Engineer: The target is a PAS domain-containing protein from Algihabitans albus.

Target sequence: MSGIEEQPLREFYAYWSRCRGTRAIPRRKDIDPVDIPHLLPSLMLLDVHPGQQEGDYRFWFRLVGTAICDIAGMDLTGHWLNELFYPGPYVSYLVGLNREVVTLGRPTYSRTVLMLGGGIHRRTTSRVICPLGEDPGRVTMIVACQVFDSRPTWTPMVEEEDYDFEETRHCLLA

Starting binder: GKFKSVEAARAFVDFIEKALAMSRKNYGDDYSVEDVLRRLYGDEDEDLAEAVADLEEGREIVRAAQ

Analyst: All structures and binding outcomes here are computed, not measured.

Engineer: The first design changes the binder's F to M at position 15, R to W at 39 and L to F at 40. All three old residues touch target L63, and F15 also meets target L40, P41 and T66. Do these substitutions improve complementarity?

Analyst: No, predicted binding worsens sharply. The binder cannot be placed reliably, so there are no new contacts to interpret and no single substitution to blame.

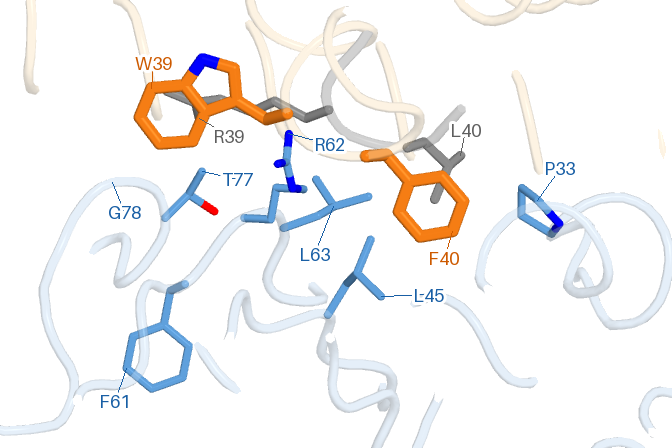
R to W at 39 and L to F at 40 near target P33, R62 and L63, with old side chains gray, new ones orange and target residues blue. In every panel, a dashed line is a polar contact in that particular model; the discussion ignores those that don't recur across predictions.

Engineer: Binder M22, in the first helix, lies against target T66, C69 and D75. Is M to G at position 22 expected to increase affinity?

Analyst: No, a large decrease is expected. Glycine only grazes D75, and binder F15 gains target G65 but loses P41 and T66. Removing the side chain probably leaves a gap, and glycine can also destabilize a helix.

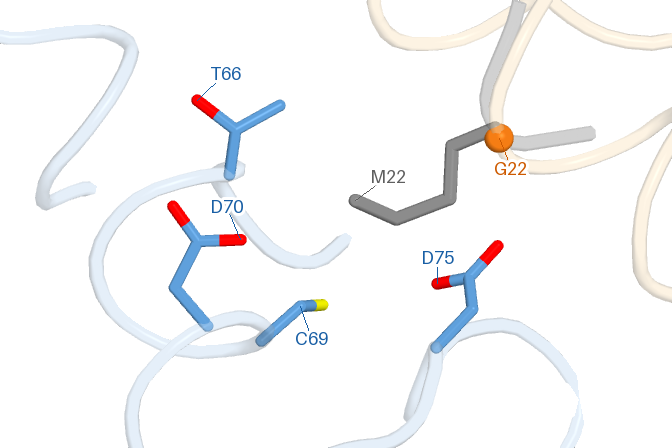
M to G at 22, with target T66, C69 and D75.

Engineer: Binder N26 hydrogen-bonds to target D75. Tell me whether N to K at position 26 leaves binding better or worse.

Analyst: Better, by prediction, and this becomes the incumbent. Lysine rests against target D75 and hydrogen-bonds to H79 and the backbone of D75 and T77. Its reach and positive charge plausibly suit this acidic, polar loop.

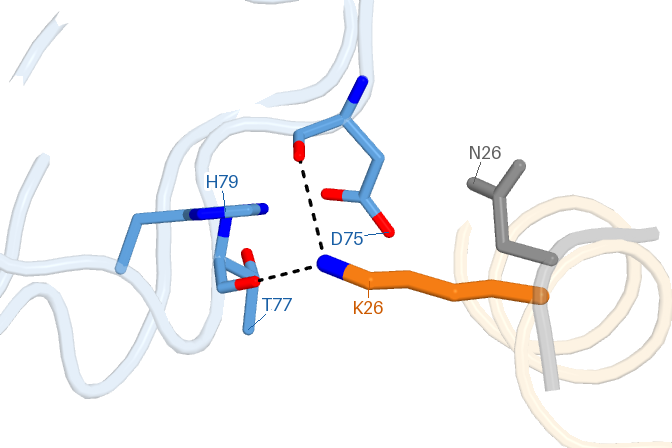
N to K at 26, with target D75, T77 and H79.

Engineer: Next come M to V at position 22, K to N at 26 and E to D at 46. Binder M22 and K26 flank target D75, while E46 has no lasting contact. Does the fit improve?

Analyst: No, modelled binding is much worse. V22 and D46 make no stable contact, and N26 hardly reaches target D75. Short, branched valine may replace methionine poorly, though its effect is not isolated.

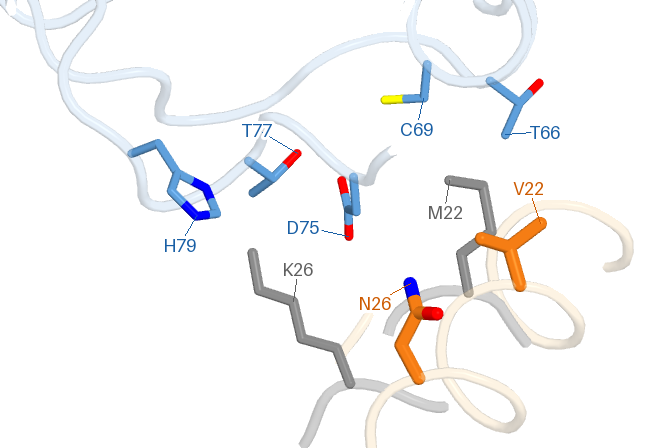
M to V at 22 and K to N at 26, with target T66, C69, D75 and H79.

Engineer: Binder F3 sits in a loop against target V34. Should F to V at position 3 increase affinity?

Analyst: No, a large drop is predicted. Valine only brushes V34, suggesting that a bigger side chain is needed to cover this hydrophobic spot.

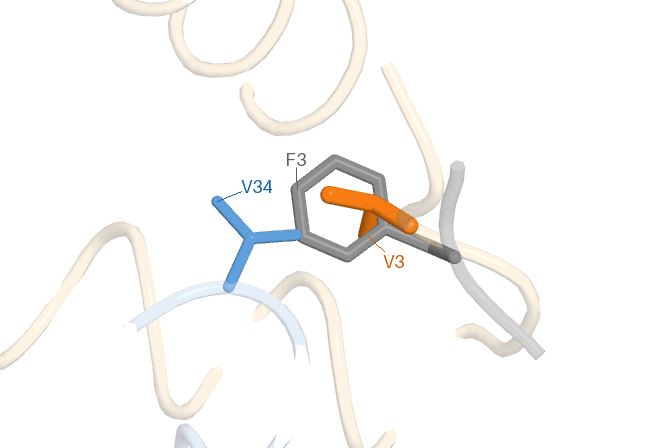
F to V at 3, beside target V34.

Engineer: Binder K18 touches target T66 and forms a salt bridge with D70. Binder L40 contacts target P33 and L63. Is binding better or worse with K to N at position 18 and L to I at 40?

Analyst: Worse, the prediction says. N18 keeps T66 but loses the salt bridge, and I40 keeps L63 but loses P33. Nearby contacts rearrange, with binder F15 and M22 both leaving target T66. Either substitution could be responsible.

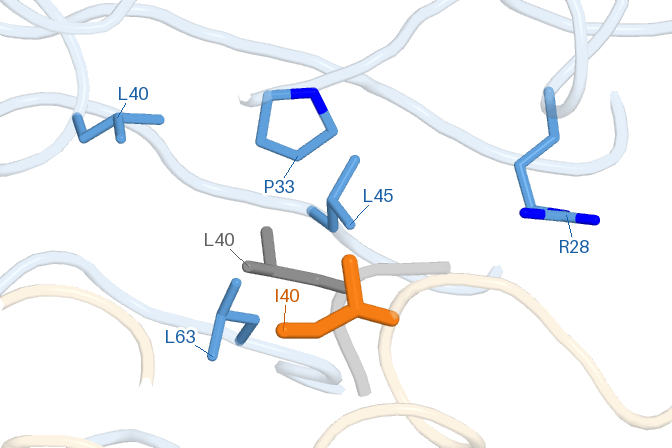
L to I at 40, with target R28, P33 and L63.

Engineer: Does M to A at position 22 improve on methionine's fit against target T66, C69 and D75?

Analyst: No, computed binding falls steeply. Alanine makes no lasting contact, and binder F15 loses target T66. Since alanine favors helices, the missing side chain is the likelier problem, as it may be for glycine and valine.

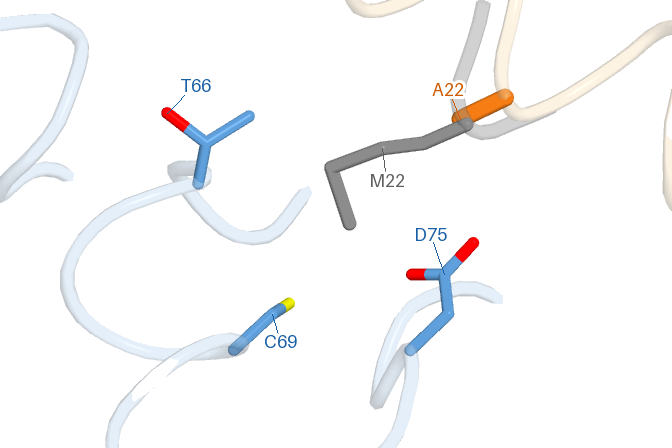
M to A at 22, with target T66, C69 and D75.

Engineer: Binder A19 just grazes target T66, and binder S32 has no regular contact. Are A to R at position 19 and S to T at 32 expected to raise affinity?

Analyst: Yes, an increase is expected, and both enter the incumbent. R19 lies against target L63 and forms a salt bridge with D75, while T32 still makes no stable contact. Arginine's long stem and charged tip seem suited to this mixed surface, although the pair is only assessed together.

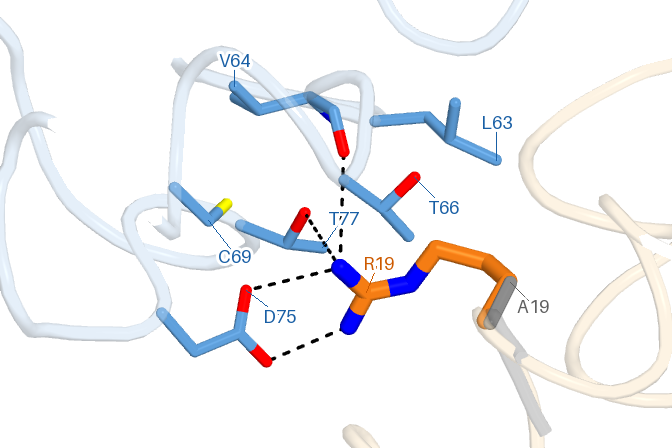
A to R at 19, with target L63, V64, D75 and T77.

Engineer: Now Y to M at position 27, D to P at 29 and A to G at 51. Of these binder residues, only Y27 reaches the target, faintly, at T77 and G78. Better or worse?

Analyst: Predicted binding is better, so all three carry forward. None of the new residues holds a contact. Elsewhere, binder D43 gains a salt bridge with target R62, D54 meets target V34, and E50 approaches the like-charged target D32. The binder may settle differently, but the contacts give no clear explanation.

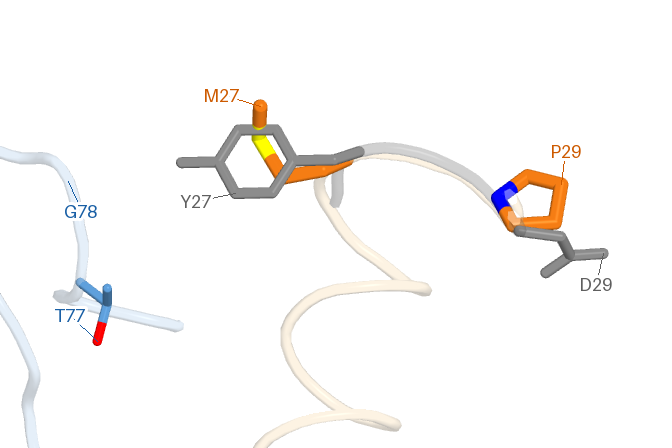
Y to M at 27 and D to P at 29, with target T77 and G78.

Engineer: Does K to L at position 18 improve complementarity, given that the lysine touches target T66 and pairs with D70?

Analyst: No, modelled binding is essentially unchanged, and the incumbent stays. Leucine scarcely meets T66 and cannot form the salt bridge, which therefore looks dispensable.

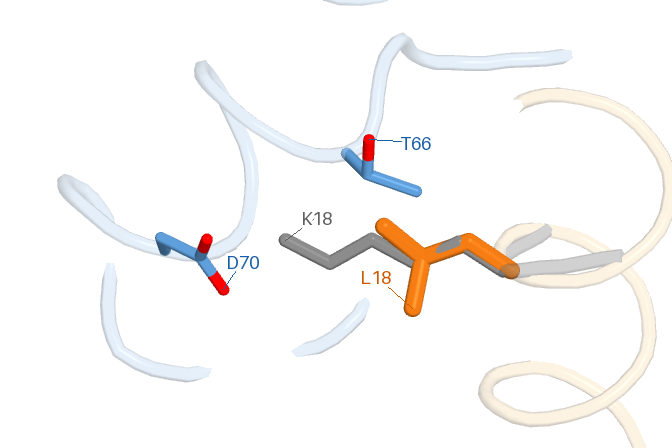
K to L at 18, with target T66 and D70.

Engineer: Consider R to H at position 19, K to L at 26 and L to F at 40. Binder R19 and K26 bond to target D75 and T77, and binder L40 touches target P33 and L63. Is higher affinity expected?

Analyst: No, much lower affinity is expected. H19 loses the salt bridge and L26 loses lysine's hydrogen bonds. F40 adds contacts with target L40, L43 and L45, so more packing is no guarantee. Removing both positive charges near target D75 may be costly, though the larger ring could also contribute.

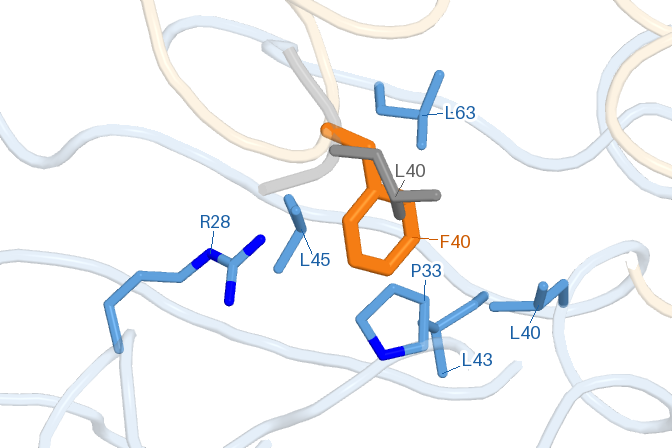
L to F at 40, with target P33, L40, L43, L45 and L63.

Engineer: Binder F15 now rests on target L40, P41, L63 and G65. Tell me how F to L at position 15 compares with the incumbent.

Analyst: It is predicted to bind worse. Leucine keeps only target L40 and P41. Binder K18 also loses target T66 and D70, and R19 loses L63. A broad ring may seat this helix better.

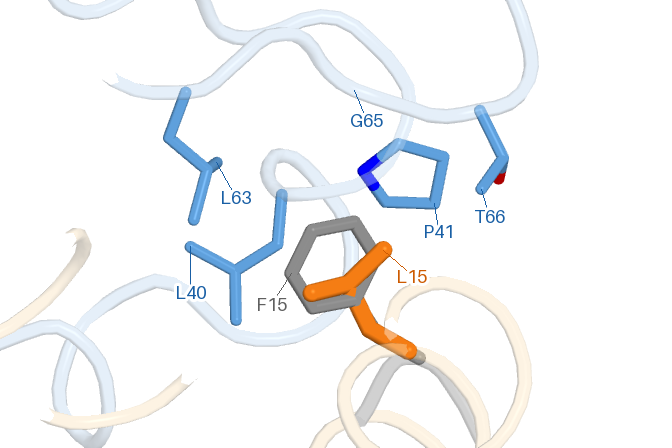
F to L at 15, with target L40, P41, L63 and G65.

Engineer: Binder R39 touches target R62, L63 and T77, with backbone hydrogen bonds to R28 and R62. Binder E50 sits near target D32. Do R to E at position 39 and E to V at 50 improve the fit?

Analyst: No, computed binding stays about level, so neither is kept. E39 retains its backbone bonds and the L63 contact, while V50 has no lasting contact. Backbone bonding may explain why the charge reversal is tolerated, though removing the repulsion at 50 could mask a cost.

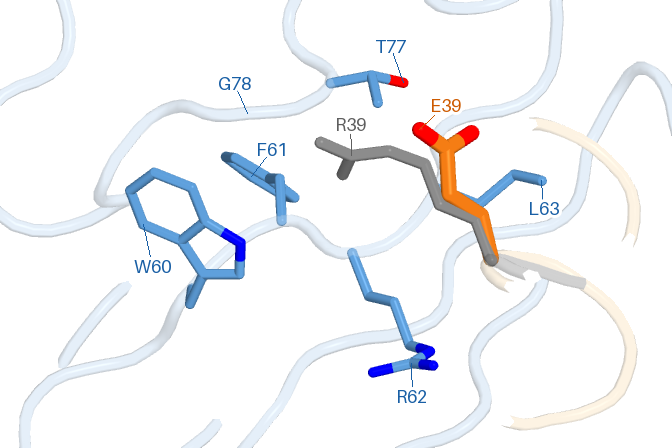
R to E at 39, with target R62, L63 and T77.

Engineer: Would F to Y at position 15 with K to N at 26 increase affinity? The phenylalanine spans target L40, P41, L63 and G65, and the lysine bonds to D75, T77 and H79.

Analyst: No, little change is expected, and the incumbent stands. Y15 touches only target L40 and P41, as leucine does, so the aromatic ring may matter more than the particular contacts. N26 rests on target D75 without hydrogen bonds. Lysine may matter less with binder R19 present, or the two substitutions may offset each other.

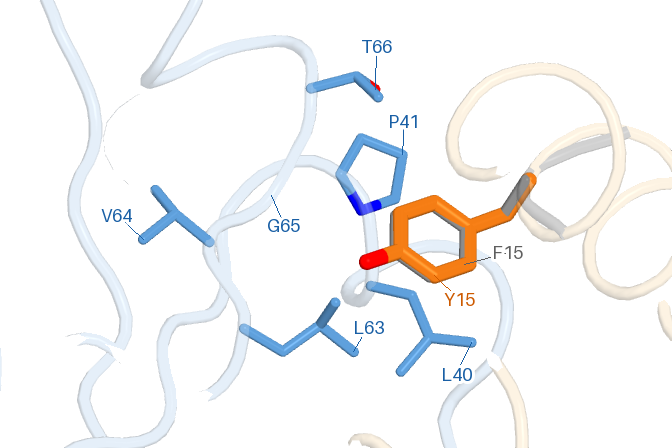
F to Y at 15, with target L40, P41, L63 and G65.

Engineer: Binder R63, in the third helix, has no stable target contact. Does R to E at position 63 leave binding better or worse?

Analyst: Neither; predicted binding is about equal, and arginine stays. Glutamate makes no contact either, so the site is probably too remote to matter.

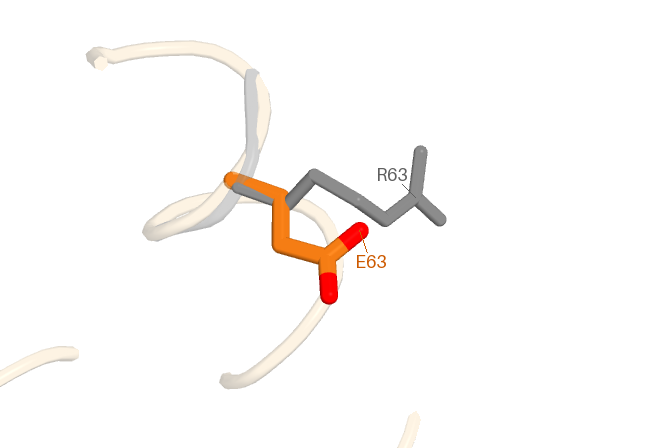
R to E at 63, with no target residue close enough to draw.

Engineer: Binder F12 lies against target V34 and L40. Does F to Y at position 12 improve complementarity?

Analyst: No, modelled binding is much the same, so it is not adopted. Tyrosine loses target L40 but keeps V34, and the shared ring apparently suffices.

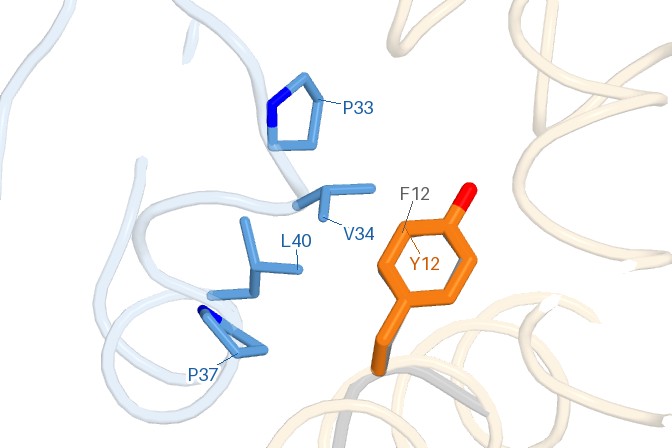
F to Y at 12, with target V34 and L40.

Engineer: Which design is best overall?

Analyst: The ninth, predicted to bind far better than the starting binder. It carries A to R at 19, N to K at 26, Y to M at 27, D to P at 29, S to T at 32 and A to G at 51.

Its sequence is: GKFKSVEAARAFVDFIEKRLAMSRKKMGPDYTVEDVLRRLYGDEDEDLAEGVADLEEGREIVRAAQ

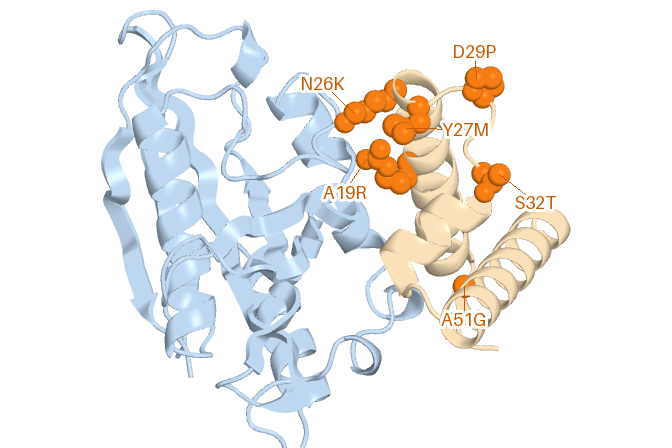
The final complex, with the target pale blue, the binder pale orange and side chains that differ from the start as orange spheres.

Engineer: What does this target want from a binder?

Analyst: The predictions favor large hydrophobic side chains along the interface: phenylalanine at binder position 3 against target V34, aromatic rings at 12 and 15 near target V34, L40 and P41, and methionine at 22 across target T66, C69 and D75. They also favor long, positive side chains near target D75, with arginine at 19 and, less consistently, lysine at 26. Binder positions 39 and 40 supply backbone hydrogen bonds and cover target L63. Leucine is the safest choice at 40, although its alternatives appear only in combinations.

Charge looks less important at binder positions 18, 63 and perhaps 39. The predictions argue against shrinking 3, 15 or 22, and more tentatively against removing the positive charges at 19 and 26 together.